# Mutating a minibinder against an archaeal retropepsin-like protein

Target, a retropepsin-like domain-containing protein from a Candidatus Woesearchaeota archaeon: MISFDYKEIKEKSYPATPVTLLSQDNRIEIYAIIDSGSEVSLFDKELAKRLGINYRLTKEIRDMTGVSGRLLVYVHQLNISIGGRTVPRKIGVSDERTTSHNLLSRQGFFENFKITFDETNHKIFLE

Starting binder, 65 residues: MSDLTVEEAIAAENEVNRPLQEVYRELKASGASEETIRAQDALMDKIEDVFDELIAAAEERERRQ

The two are predicted to dock like this:
Amino acid sequence: MISFDYKEIKEKSYPATPVTLLSQDNRIEIYAIIDSGSEVSLFDKELAKRLGINYRLTKEIRDMTGVSGRLLVYVHQLNISIGGRTVPRKIGVSDERTTSHNLLSRQGFFENFKITFDETNHKIFLE
Amino acid sequence: MSDLTVEEAIAAENEVNRPLQEVYRELKASGASEETIRAQDALMDKIEDVFDELIAAAEERERRQ
């Protein structure tokens, strides 16, 4: 069992976990908010650029509905390490630069861990 | 004054990119040549470079405050 305290991001506390994104040539450690409300994880395009990925060059492009309307999401498969486990999983990258948060969503994550959100103590438990 | 905040610079980039995203979607849907798709991609990359510089300048100003 692994636990993490909630993470303060822009003066608010969120259920976030450290994530390592791995590409052929690079690795980046970041925090991502756990998002049970979406299927595909969504990461900032700046992270893709730092990983050496041309994020628009993919065969899988999805139209997703965001708060402000339509969003083109370019889907890539990367190895992602969470809680000492590294698995290949799909991530989405948008043309729109995000002002807020990287999201770790259901696909490839929720089926590998029993996730507990302890809002009272601001802790996440991964089992 | 023309000094943008980080948030304003990001919003400006998103506004520029929105019509370009629609064009990109249309080019793909209409079966445009690979040469045209790559040209559109290269154009959007250059726009990102310009906004990267604008945002970096705004970040530096906010760091000094």

The target site mixed charges with hydrophobic side chains. Lys45, Glu46 and Lys49 lay on a helix; Ile61, Asp63, Arg70, Leu72 and Tyr74 on strands; and Tyr55, Arg56, Asp95, Glu96 and Arg97 in loops. Two binder helices faced it.

All structures and binding changes here came from computational modelling, and none was measured. Each trial was compared with the reference, the best design up to that point.

## Trial 1: D41Q + E48I + I55Q

The predicted affinity of D41Q + E48I + I55Q roughly matched the starting design's. These helix 2 mutations removed salt bridges to target Lys45, Lys49 and Arg56, and packing on Arg97. The binder docked differently, with Gln41 against target Lys49 and Ile48 against Arg56, which perhaps compensated. The reference stayed.

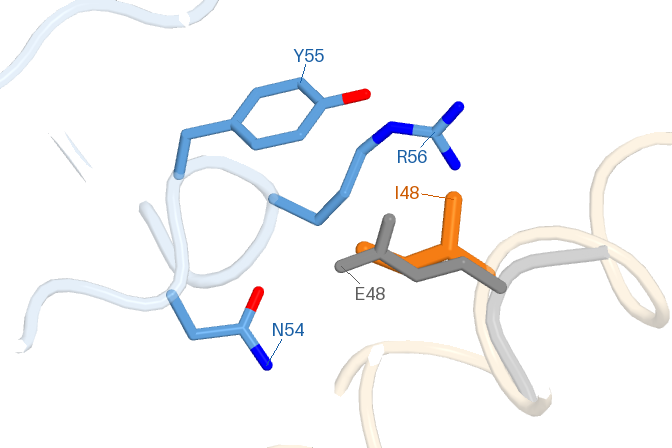
E48I near target Asn54, Tyr55 and Arg56, with the old binder laid onto the new pose (old side chain gray, new orange, target blue). Here and below, any dashes link polar atoms that lie close in one sampled model; a bond that most other predictions lack is treated as absent in the text.

## Trial 2: E13Q

With E13Q applied, predicted binding was reduced. Glu13, on helix 1, had formed salt bridges with target Lys45 and Arg97, which neutral glutamine cannot do. The variant had no reliable pose, suggesting that the starting design leaned on this charge.

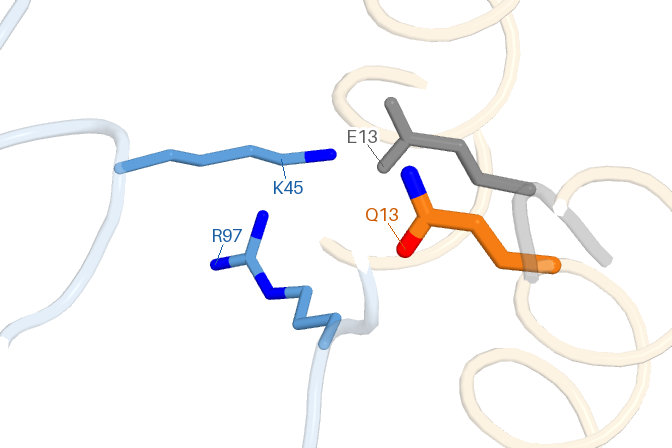
E13Q with target Lys45 and Arg97.

## Trial 3: E13W + R18W + Y24M

E13W + R18W + Y24M produced looser modelled binding than the reference. Helix 1 gave up Glu13's charge pairing, Arg18's salt bridge to target Glu96 and the Tyr24 ring that lay against target Tyr74. No dependable pose emerged, and the mutations' effects could not be separated.

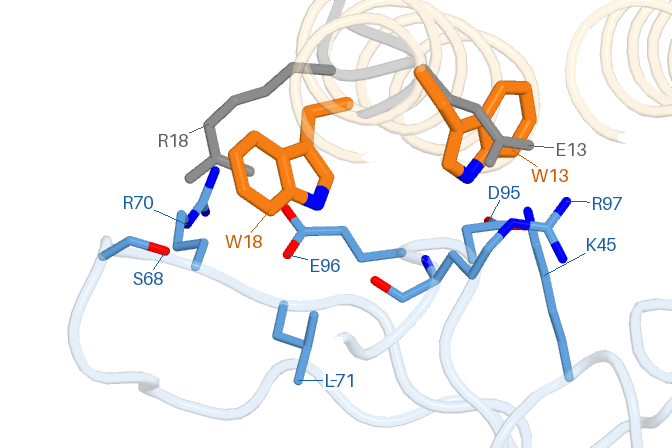
R18W and E13W laid onto the earlier pose, near target Lys45, Glu96 and Arg97.

## Trial 4: E13F + E48G + D52F

E13F + E48G + D52F diminished predicted binding. It removed acids that had paired with target Lys45, Lys49, Arg56 and Arg97, and glycine also tends to weaken helices. Either could have mattered, but the docking was too uncertain to tell.

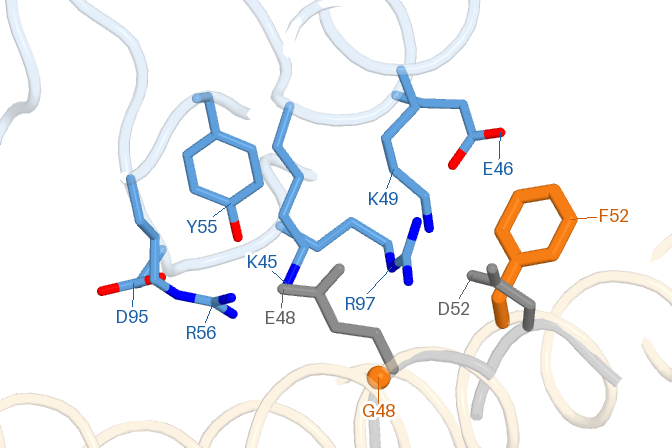
E48G and D52F laid onto the earlier pose, near target Lys45, Lys49, Arg56 and Arg97.

## Trial 5: Q21N + D45T

In the Q21N + D45T variant, predicted recognition of the target improved. Gln21, on helix 1, had only rested against target Asp95, whereas the shorter Asn21 also hydrogen-bonded to that residue's backbone and to Tyr74. On helix 2, Thr45 replaced a salt bridge to target Arg56 with a hydrogen bond. Better polar geometry may explain the gain, though neither mutation was tested alone. Both entered the reference.

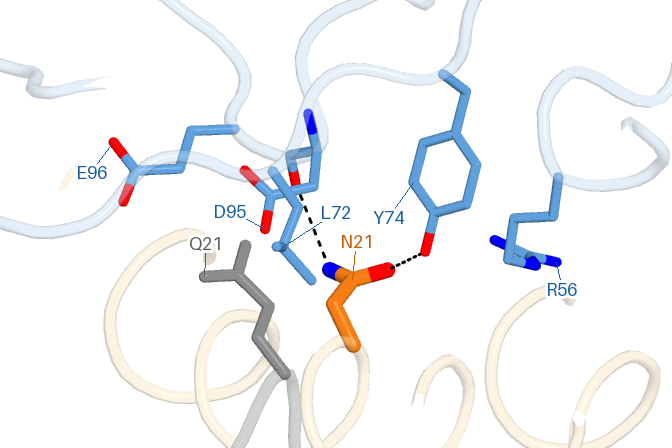
Q21N with target Tyr74, Asp95 and Glu96.

## Trial 6: D41L

D41L greatly increased predicted affinity. Asp41, on helix 2, had made polar contacts with target Asn54 and Arg56. Leucine instead packed against target Ile61 and Tyr74, and the pose shifted, bringing binder Tyr24 onto Ile61 and Leu72. Covering this hydrophobic patch apparently outweighed the lost salt bridges, including binder Arg18's to target Glu96. This became the reference.

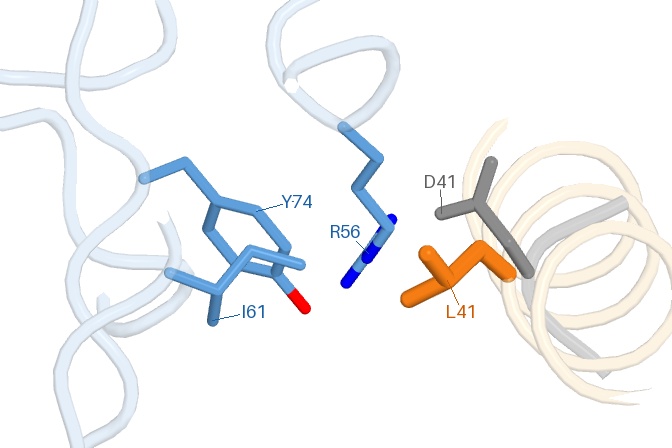
D41L with target Arg56, Ile61 and Tyr74, the old binder laid onto the new pose.

## Trial 7: A11Q

With A11Q applied, predicted binding was essentially maintained. Neither side chain at this helix 1 position made lasting contact with the target, and the mutation was not kept.

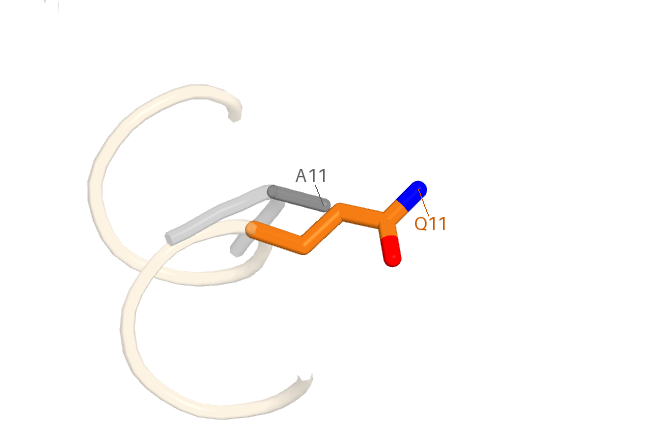
A11Q, with no target residue close enough to draw.

## Trial 8: V50A

V50A gave modelled binding about equivalent to the reference's. This helix 2 position stayed off the interface with either residue, so Val50 remained.

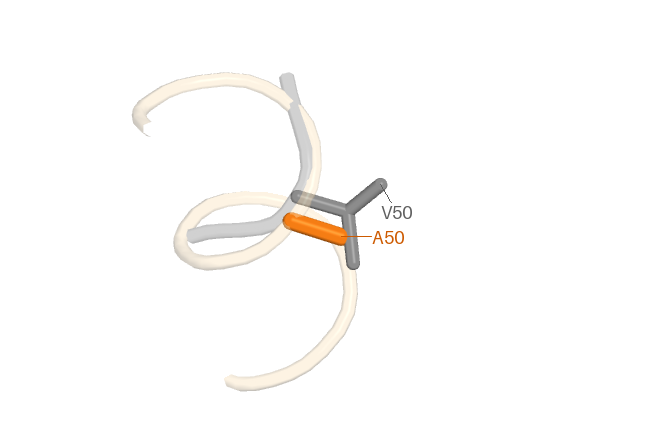
V50A, with no target residue in drawing range.

## Trial 9: V23I

V23I left predicted binding about unchanged. Although next to binder Tyr24, neither valine nor the larger isoleucine engaged the target consistently. The reference stood.

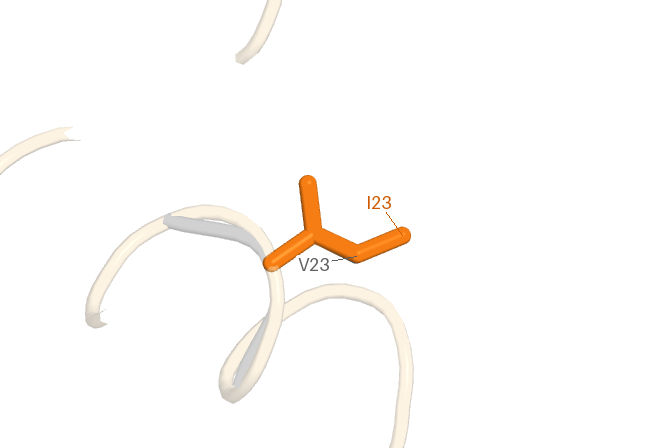
V23I, with no target residue near enough to show.

## Trial 10: N21Q + E48R

In the N21Q + E48R variant, predicted recognition was far poorer. Binder Glu48 had formed salt bridges with target Lys45, Lys49 and Arg56 and a hydrogen bond with Tyr55. Arginine lost these and put a positive charge beside Arg56. Gln21 kept Asn21's packing on target Leu72 and hydrogen-bonded to Asp95, so the charge reversal was the likelier cause, though it was not isolated.

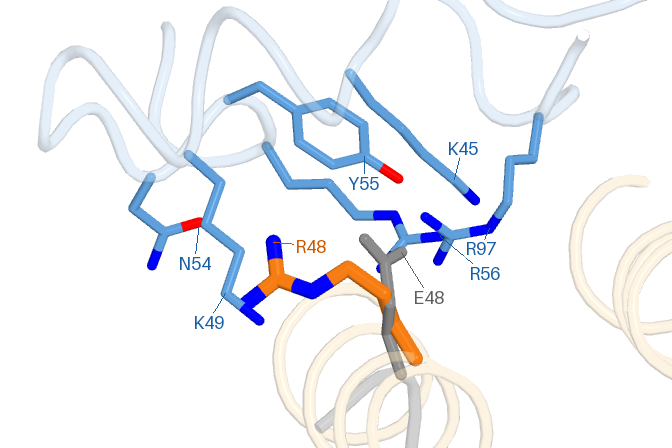
E48R with target Lys45, Lys49, Tyr55 and Arg56.

## Trial 11: I10E + E13Q + I37R

I10E + E13Q + I37R increased predicted affinity. Binder positions 10 and 13 let go of target Arg97, Gln13 only grazed Lys45, and position 37 made no persistent contact before or after. Elsewhere, binder Asn21 and Arg25 gained contacts with target Glu96, while Leu41 traded Ile61 for Arg56.

The mutated residues' own contacts did not explain the gain. E13Q alone had lowered predicted binding in the starting design, so its effect may depend on its surroundings. All three mutations were carried forward.

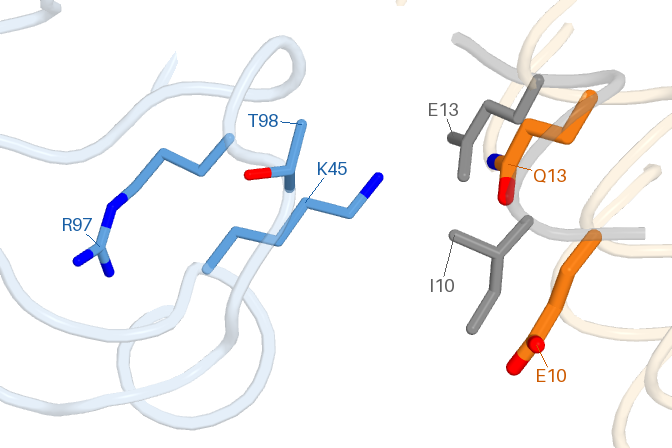
E13Q and I10E with target Lys45, Arg97 and Thr98.

## Trial 12: R25W

With R25W applied, predicted binding was sharply reduced. Arg25, on helix 1, had formed salt bridges with target Asp63 and Glu96, despite nearby Arg70. Tryptophan packed against target Arg62, Asp63, Arg70 and Leu72 but offered no charge, and binder Glu22 lost its salt bridge to Arg70. The added packing apparently could not replace those pairings.

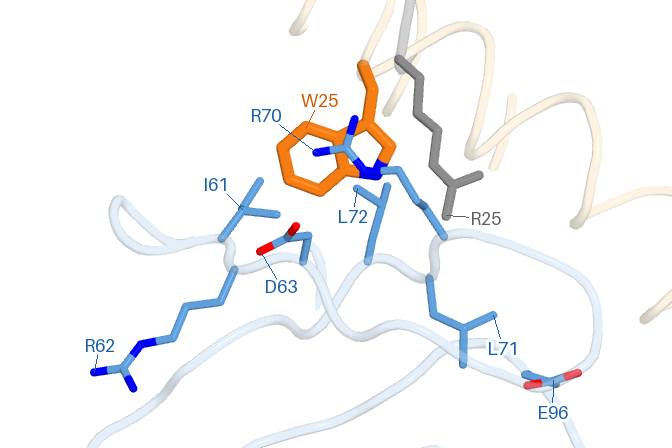
R25W with target Asp63, Arg70, Leu72 and Glu96.

## Trial 13: E48D

E48D produced looser modelled binding than the reference. Aspartate kept the charge and the salt bridge to target Arg56, but lost Lys45, Lys49 and Tyr55. Being one methylene shorter, it probably could not span the cluster.

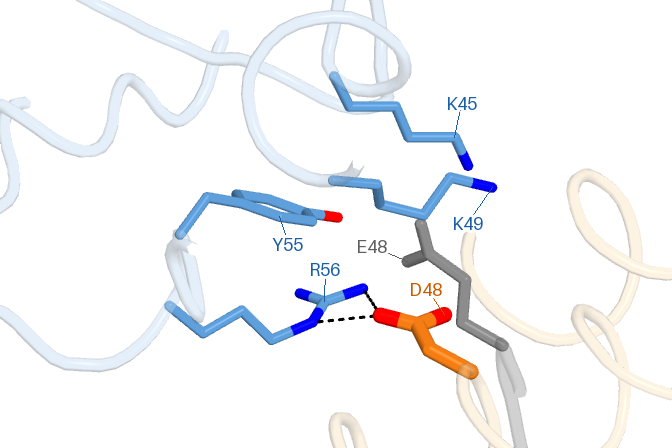
E48D with target Lys45, Lys49, Tyr55 and Arg56.

## Trial 14: L41F

L41F greatly diminished predicted binding. Binder Leu41 had nestled against target Arg56 and Tyr74, whereas the phenylalanine variant could not be placed with confidence. The rigid, larger ring may not have fitted there.

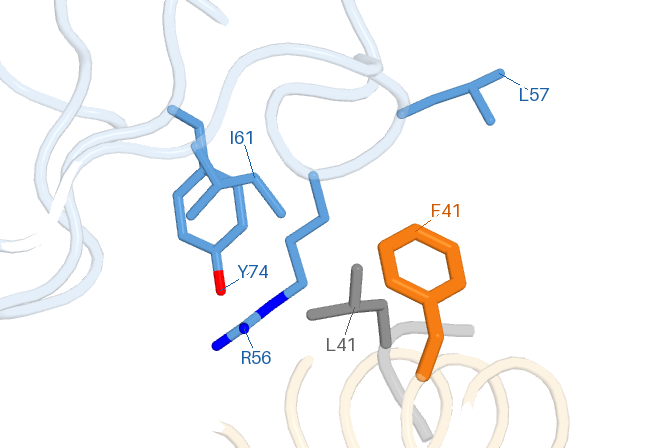
L41F with target Arg56, Leu57, Ile61 and Tyr74.

## Trial 15: R25E

In the R25E variant, predicted recognition was far poorer, and no trustworthy pose was found. Glutamate might have suited target Arg70, but in Arg25's place it would also have faced Asp63 and Glu96. Together with R25W, this suggested that those acids called for a positive partner.

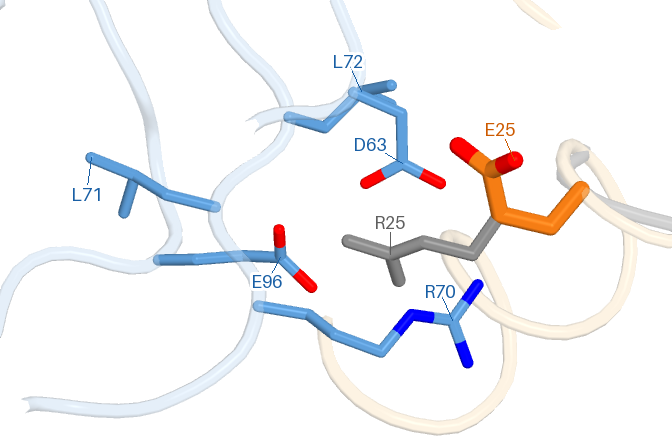
R25E laid onto the earlier pose, near target Asp63, Arg70 and Glu96.

## Trial 16: N21Q + T45D + E48R

N21Q + T45D + E48R greatly decreased predicted affinity. Binder Asp45 regained a salt bridge to target Arg56, and Gln21 still hydrogen-bonded to Asp95. Arg48, however, kept only the packing on target Tyr55, and binder Arg25 lost Glu96. As in trial 10, losing Glu48 was a plausible but unisolated cause.

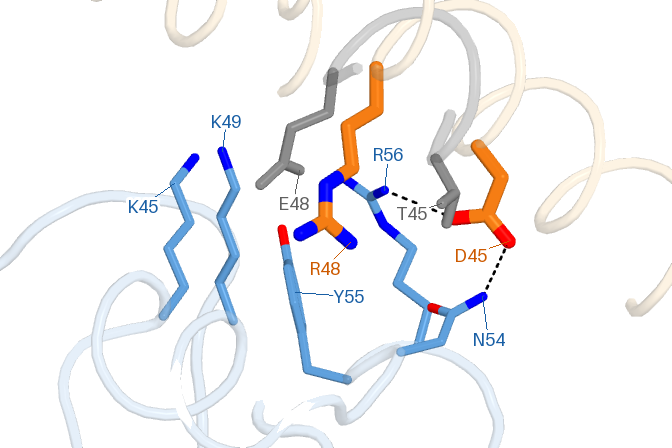
E48R and T45D with target Lys45, Lys49, Asn54 and Arg56.

## The resulting design

The best design came from trial 11: MSDLTVEEAEAAQNEVNRPLNEVYRELKASGASEETRRAQLALMTKIEDVFDELIAAAEERERRQ

It carried I10E + E13Q + Q21N + I37R + D41L + D45T. Its interface was modelled with confidence, and its predicted binding was far better than the starting design's.

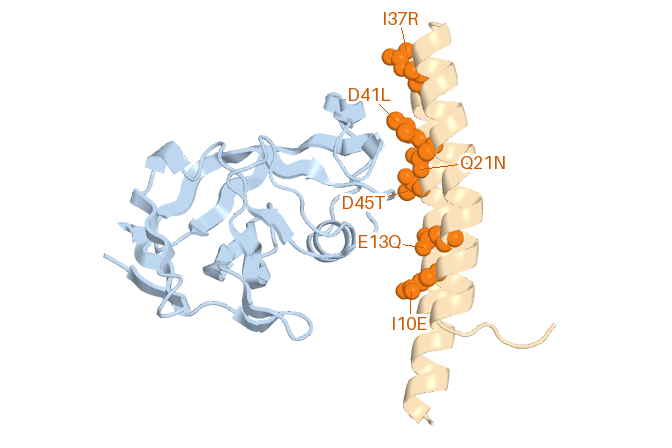
The final complex, with the target pale blue, the binder pale orange and side chains that differ from the start as orange spheres.

## What this target wants from a binder

The predictions favored a hydrophobic contact flanked by well-matched charges. Binder position 41 did best with leucine, against target Arg56 and Tyr74, while Tyr24 covered Ile61 and Leu72. Position 48 favored glutamate, long enough to reach target Lys45, Lys49 and Arg56, and position 25 favored arginine, bridging Asp63 and Glu96.

Small hydrogen-bonding residues were favored as a pair, Asn21 at target Asp95 and Thr45 at Arg56. Binder Glu22 and Asp52 added salt bridges to target Arg70 and Lys49, though neither was tested alone.

In this pose, the predictions argued against aspartate or phenylalanine at binder position 41, tryptophan or glutamate at 25, and a shorter acid or probably a positive charge at 48. The mutations tried off the interface at 11, 23 and 50 made little predicted difference.